The starting design is a nanobody that sits against a DsrE/DsrF-like family protein, with its long CDR3 lying along the target's helices and its CDR2 reaching a neighbouring loop.

Target sequence: MVDNYRTDELVVVWTSADREVALKMVFMYTLNSRLKGWWDNVTLIIWGPSAKLLPEDAELREQISKMKDAGVKLIACKACADMYGVSSDLEKLGVEVIYVGTMFTNYLKENYKVITI

Starting nanobody: EVQLVESGGGVVQPGGSLRLSCAASGFTISRYLMYWYRQAAGIERELIASIVPRGRTNYVDSVKGRFTISRDNSENTMYLQMNSLRAEDTGLYYCAKFVRDDGEDSDNVLNARIVWGQGTLVTVSS

In silico complex, binder last:
Amino acid sequence: MVDNYRTDELVVVWTSADREVALKMVFMYTLNSRLKGWWDNVTLIIWGPSAKLLPEDAELREQISKMKDAGVKLIACKACADMYGVSSDLEKLGVEVIYVGTMFTNYLKENYKVITI
Amino acid sequence: EVQLVESGGGVVQPGGSLRLSCAASGFTISRYLMYWYRQAAGIERELIASIVPRGRTNYVDSVKGRFTISRDNSENTMYLQMNSLRAEDTGLYYCAKFVRDDGEDSDNVLNARIVWGQGTLVTVSS
């Protein structure tokens, strides 16, 4: 296991199915974190009901495209995506669809800064 | 307004080197996060390197160790030094910056958009 102790790494877990929460908090902070250089690396994990919401909403898809272009790492929970039937839709948006449990556990054990909305 | 002009592309053999330039106008390049992208034929543009205002650089794995981003603030220009070039590095190379319609200090990122130049062509062929 590679020891990662970079204090300028942010992990945002987006779970909420509320589109206003997505636009006005999750996306606003996540993209700004990258664009204003508040964090060296920013990862967005799409986990739970947010995975269903994202492919259904054109404005959210547009903002996700901006995040990809800005260098935000985009990951979605494969188990959730498969259960909602949206894995292909998320992959077309440039989201890496993988099993996230081990990775998320490692983030927590390695003291990454993690927020969940 | 914000303008970016890439130059320095050309034809080079595998293993060769090129230095790309991104001349910026309408803003001070050292104050903003700046990017290099590339686009191979038939593929979407991909982010390959970035530099934050404080000078920390990031690279995708495929170019790490071979490419170096830098800038000359007195010339308001960003560079991409490309060494050990490979055939898969062939493509159009763009520098880029995100801009916001209601000012660069605004927290309203929902209207942010990317600005790029015309691109400079890099061809790596044997």
């Amino acid at each position: 296991m590679v020891d990662n102790y970079r204090t300028d790494e942010l992990v945002v877990v987006w779970t909420s199915a509320d589109r206003e929460v997505a636009l006005k908090m999750v996306f606003m902070y996540t993209l700004n974190s990258r664009l204003k250089g508040w964090w060296d690396n920013v990862t967005l994990i799409i986990w739970g009901p947010s995975a269903k919401l994202l492919p259904e909403d054109a404005e959210l898809r547009e903002q996700i495209s901006k995040m990809k272009d800005a260098g935000v790492k985009l990951i979605a929970c494969k188990a959730c995506a498969d259960m909602y039937g949206v894995s292909s839709d998320l992959e077309k948006l440039g989201v890496e669809v993988i099993y996230v449990g081990t990775m998320f556990t490692n983030y927590l054990k390695e003291n990454y800064k993690v927020i969940t909305i | 307004e914000v303008q970016l002009v890439e130059s320095g592309g050309g034809v080079v053999q595998p293993g060769g080197s090129l230095r790309l330039s991104c001349a910026a106008s309408g803003f001070t390049i050292s104050r903003y996060l700046m990017y290099w992208y590339r686009q191979a034929a038939g593929i979407e543009r991909e982010l390959i390197a970035s530099i934050v205002p404080r000078g920390r650089t990031n690279y995708v794995d495929s170019v790490k160790g071979r490419f170096t981003i830098s800038r000359d603030n007195s010339e308001n220009t960003m560079y991409l030094q490309m060494n050990s070039l490979r055939a898969e590095d062939t493509g159009l190379y763009y520098c880029a910056k995100f801009v916001r319609d209601d000012g660069e200090d605004s927290d309203n990122v929902l209207n942010a958009r990317i600005v790029w130049g015309q691109g400079t062509l890099v061809t790596v062929s044997s």

Every structure and binding effect here is computed rather than measured. Numbering is sequential along each chain and follows no antibody scheme.

In the binder's CDR3, F98 rests on target L35, D69 and A70, V109 and L110 gather around target M28, and D107 pairs with target K36. Binder Y35 and Y37 hydrogen-bond to the target's backbone, while binder S50 and R56 engage target R34 and D40, respectively.

Q: What happens with S50D in CDR2 plus F98L and R100G in CDR3?

A: The combination is predicted to be deleterious. The original residues bond to target R34 and N32 and cover target L35. The mutant cannot be placed reliably, so its contacts are unknown, and no single change can be blamed.

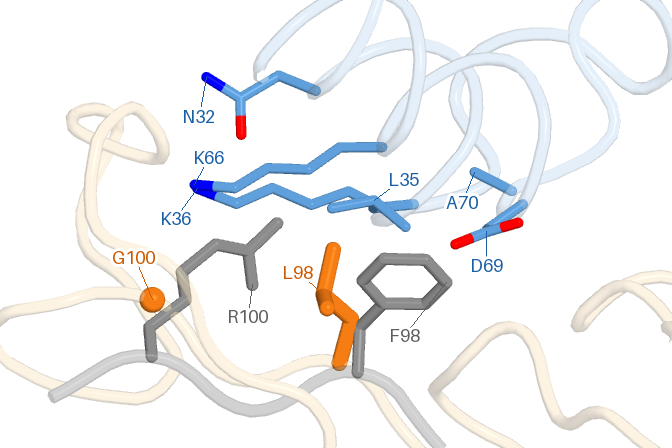
F98L and R100G near target N32, L35, K36, D69 and A70, with old side chains gray, new ones orange and target residues blue. These views use one predicted model apiece and draw its polar contacts as dashes; the text goes by what most predictions agree on, which may be fewer bonds.

Q: What does L33A do in CDR1?

A: It is predicted to be neutral. Leucine leans on target R34, whereas alanine only grazes target R34 and L35, so that packing seems dispensable here.

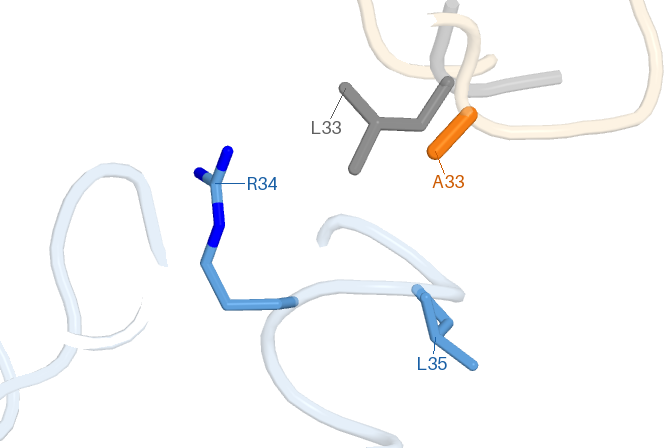
L33A beside target R34 and L35.

Q: How about R31T, P53G and E104D, one in each CDR?

A: Together they are predicted to be neutral. Binder positions 31 and 53 make no lasting contact before or after, and either acid at 104 merely brushes target K36.

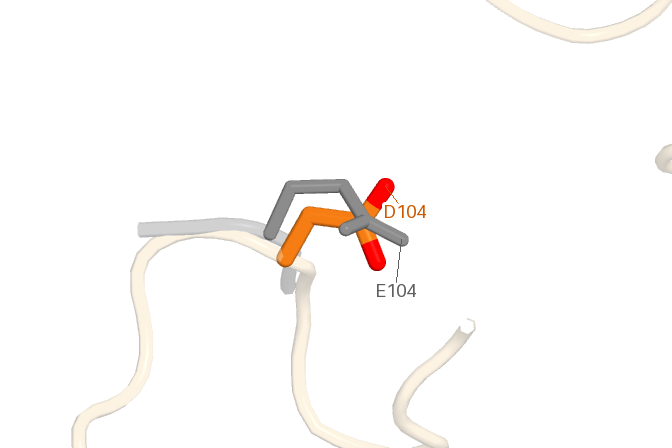
E104D, with no target residue near enough to draw.

Q: And N58H in CDR2?

A: The prediction is neutral. Histidine turns a glancing approach into a hydrogen bond with target N41, which may only replace bonds to water. The starting design remains the best so far.

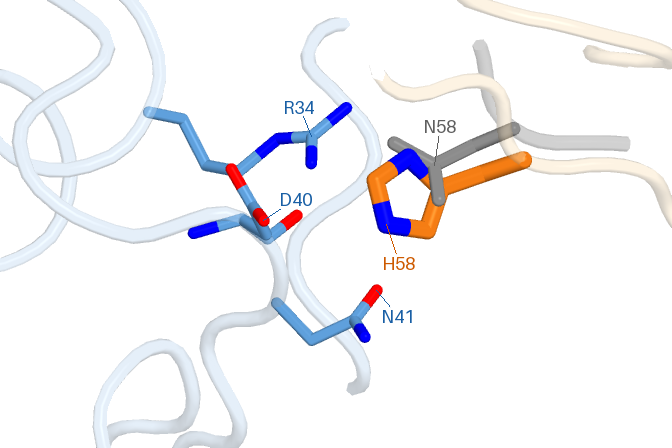
N58H with target R34, D40 and N41.

Q: What follows from A112V in CDR3?

A: This change is predicted to be beneficial, giving a new best design so far. Both residues bond to target K66 through their backbone, and binder V109 now does too, although some packing elsewhere is lost. Branched valine may steady the loop in a shape that suits this lysine.

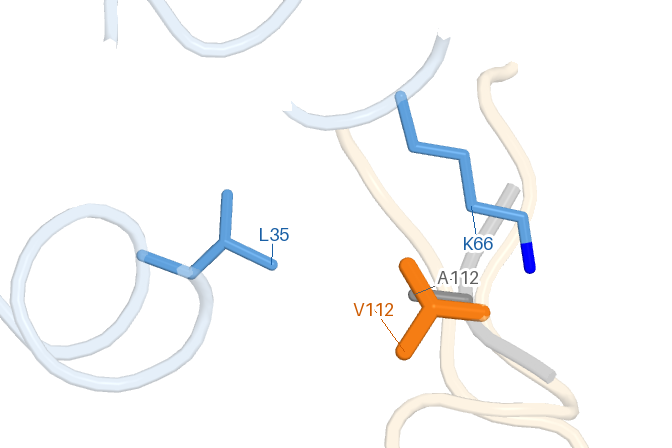
A112V near target L35 and K66.

Q: With V112 in place, what does R100F do?

A: It is predicted to be neutral. Arginine bonds to target N32 but puts a positive charge beside target K36. Phenylalanine gives up both features and lies against target L35 and K36, perhaps an even trade.

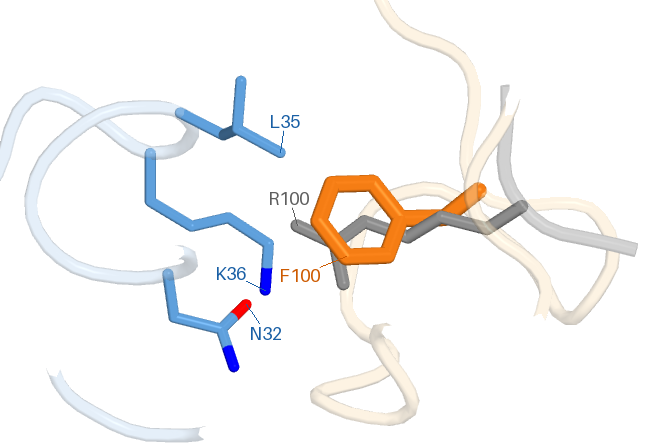
R100F with target N32, L35 and K36.

Q: What if L33A is paired with N108D in CDR3?

A: The pair is predicted to be deleterious. Position 33 loosens its contact with target L35, and binder L110 loses its packing on target Q63 and its backbone bond to target K66. Neither residue at 108 holds the target, so the new charge might act through loop shape, but its effect is not isolated.

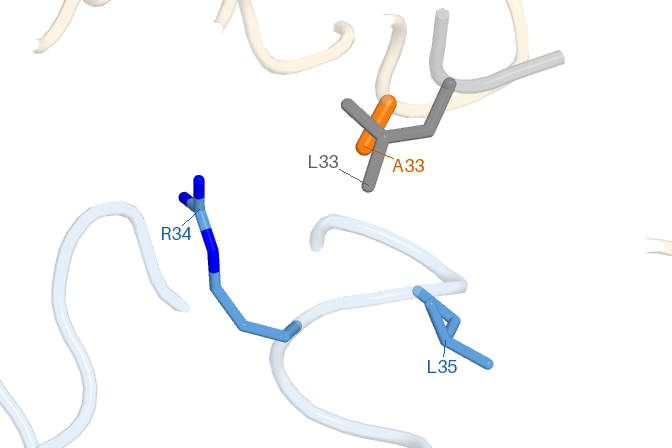
L33A next to target R34 and L35.

Q: How does F98P fare?

A: It is predicted to be deleterious. Phenylalanine spans target L35, D69 and A70, while proline reaches only the leucine, and binder Y35 loses its bond to target A70. The broad ring probably fills space that proline cannot, and proline may also strain the backbone.

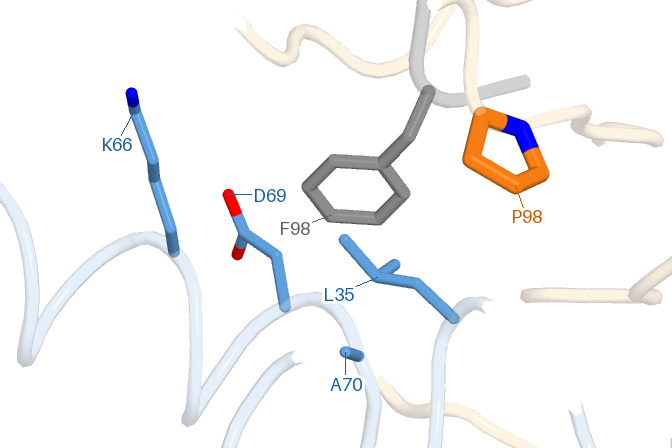
F98P among target L35, K66, D69 and A70.

Q: What is the effect of D105Q in CDR3?

A: A neutral one is predicted. The bond to target K36 comes from the binder's backbone, which glutamine supplies just as aspartate does.

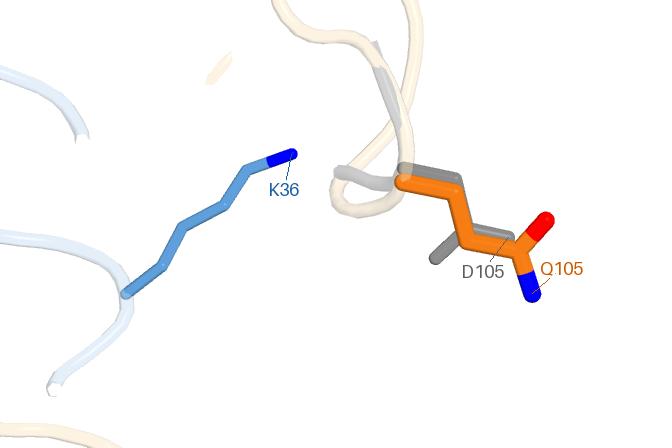
D105Q beside target K36.

Q: And D107H, further along the loop?

A: This too is predicted to be neutral. Histidine keeps the backbone bond to target N32 and exchanges the salt bridge with target K36 for packing against target K36 and W38, which may compensate.

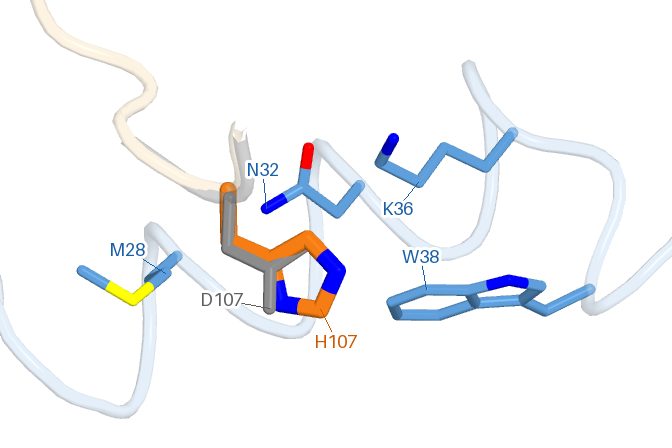
D107H with target M28, N32, K36 and W38.

Q: What comes of V109I?

A: It is predicted to be beneficial and joins V112 in the best design so far. Valine touches target M28 and L31. Isoleucine, one carbon larger, also reaches target F27 and Q63 while keeping the backbone bond to target K66. It likely fills this mostly hydrophobic patch more completely.

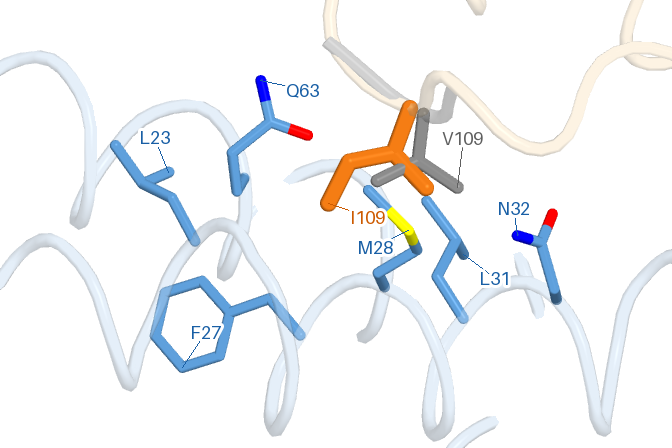
V109I among target F27, M28, L31 and Q63.

Q: What about L33A, R100L and I109T together?

A: The trio is predicted to be beneficial, and all three are carried forward. Binder A33 forms a backbone-to-backbone hydrogen bond with target L35, and CDR2 settles against target K36, G37 and D40. Leucine at 100 makes little contact but removes the charge beside target K36. Threonine at 109 retains only the packing on target L31. A closer fit of CDR1 and CDR2 may outweigh that loss, though the credit cannot be divided.

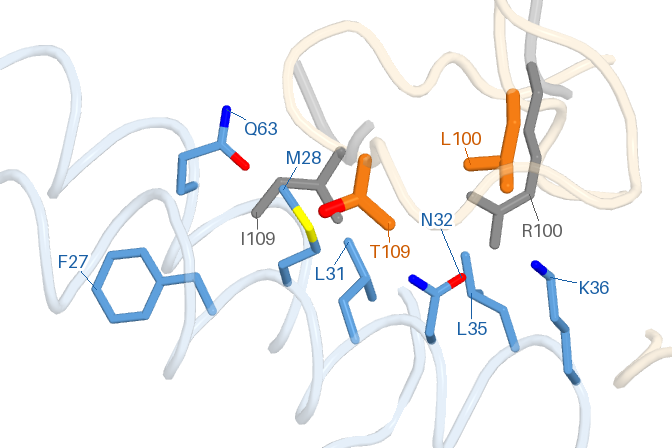
I109T and R100L with target F27, M28, L31, N32, L35 and K36.

Q: What does R54K do in CDR2?

A: The swap is predicted to be deleterious. Lysine preserves the salt bridge to target D8 but loses arginine's packing on target D40. Charge alone seems insufficient, and arginine's flat, wide tip may suit this loop better.

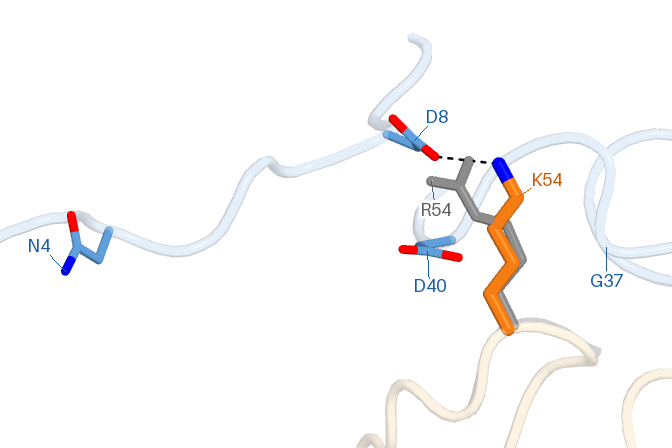
R54K near target D8, G37 and D40.

Q: How do V52N, N58K and L100Y fare as a set?

A: They are predicted to be neutral. Binder N52 bonds to target D40 and binder Y100 to target N32. Lysine at 58 keeps the bond to target N41 but sits near the like-charged target R34, and binder A33 loses its backbone bond. Gains and losses plausibly cancel.

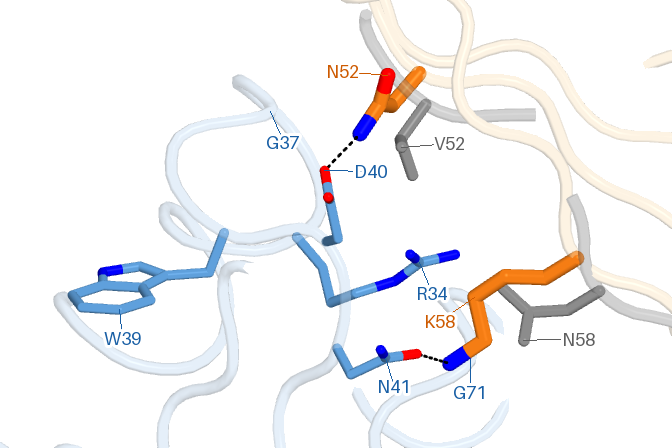
N58K and V52N with target R34, D40 and N41.

Q: What happens when Y35S in CDR1 accompanies V112A?

A: This mutant is predicted to be beneficial and becomes the best design so far. Serine gives up tyrosine's bond and packing with target A70, while alanine keeps the backbone bond to target K66 but no longer packs there. Binder F98 now meets that lysine, and binder R56 gains a salt bridge to target D40. Less bulk may let the nanobody reseat, but the local contacts do not explain the gain, and neither change is tested alone here.

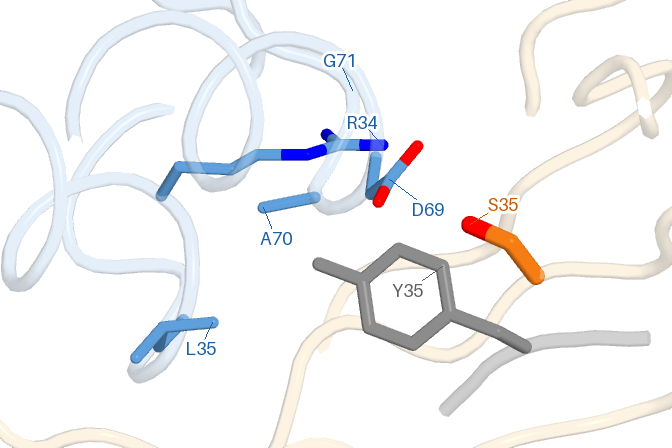
Y35S near target R34, L35, D69 and A70.

Q: What about S50M, D107H and A112D?

A: The set is predicted to be strongly deleterious, and no trustworthy bound arrangement emerges. Methionine cannot reproduce serine's bond to target R34, and aspartate adds charge where the binder's backbone meets target K66. D107H is neutral in an earlier mutant, so suspicion falls on the other two, without proof.

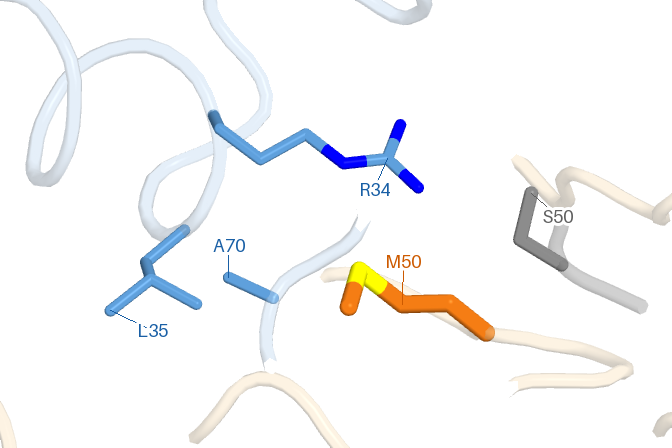
S50M beside target R34, L35 and A70.

Q: What does A33L do at this point?

A: It is predicted to be deleterious. Leucine keeps the backbone bond to target L35 and adds packing on target L35 and A70, so the contacts offer no clear cause. Since the two residues perform alike in the starting design, the preference for alanine seems to depend on the surrounding changes.

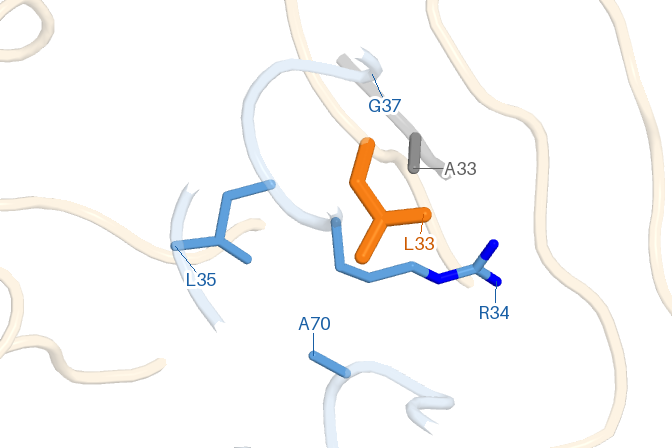
A33L with target R34, L35, G37 and A70.

Q: And A112Q?

A: This change is predicted to be strongly deleterious. Alanine's backbone bonds to target K66, whereas the glutamine mutant has no dependable placement. With alanine and valine both accommodated, a longer, polar side chain probably fits poorly here.

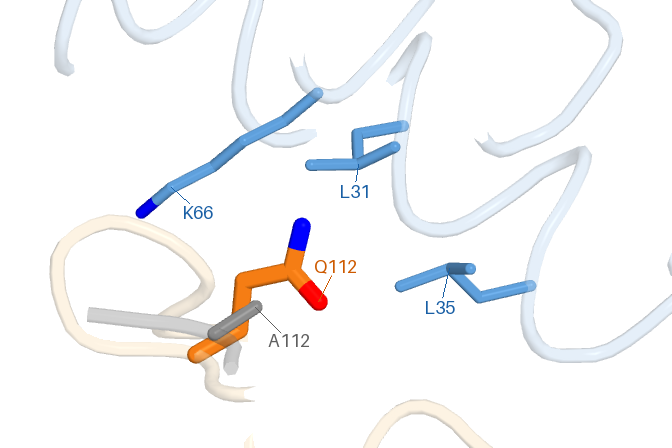
A112Q near target L31, L35 and K66.

The best design overall carries L33A, Y35S, R100L and V109T, with position 112 back at alanine. It is predicted to bind far better than the start, and its interface is modelled with confidence.

Final nanobody: EVQLVESGGGVVQPGGSLRLSCAASGFTISRYAMSWYRQAAGIERELIASIVPRGRTNYVDSVKGRFTISRDNSENTMYLQMNSLRAEDTGLYYCAKFVLDDGEDSDNTLNARIVWGQGTLVTVSS

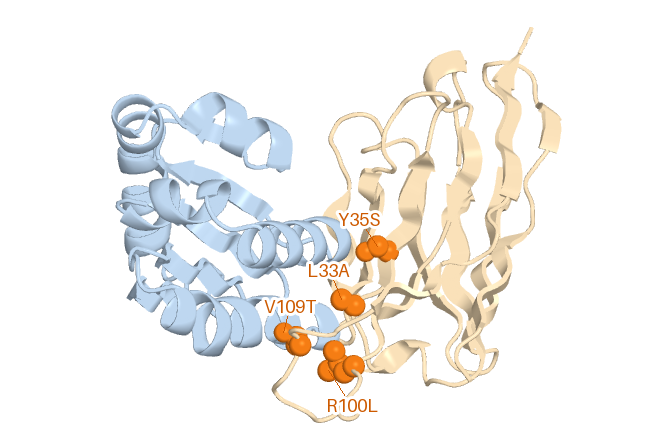
The whole final complex, with the target pale blue, the binder pale orange and side chains that differ from the start as orange spheres.

Against this target, the predictions favor an aromatic F98 across target L35, K66, D69 and A70, a hydrophobic L110 against target L23 and M28, and backbone bonds from binder 110 and 112 to target K66. In CDR2, they favor arginines at 54 and 56 facing the acidic patch around target D40, with a small, polar S50 bonding to target R34.

Small residues at binder 33 and 35 and an uncharged one at 100 are favored in combination with other changes. Position 109 takes a branched side chain, either isoleucine as a single change or threonine alongside A33 and L100, while 58, 105 and 107 tolerate substitution. The predictions argue against proline at 98, lysine at 54, a return to leucine at 33 and long or polar side chains at 112, and, less certainly, against bulk or charge at 50.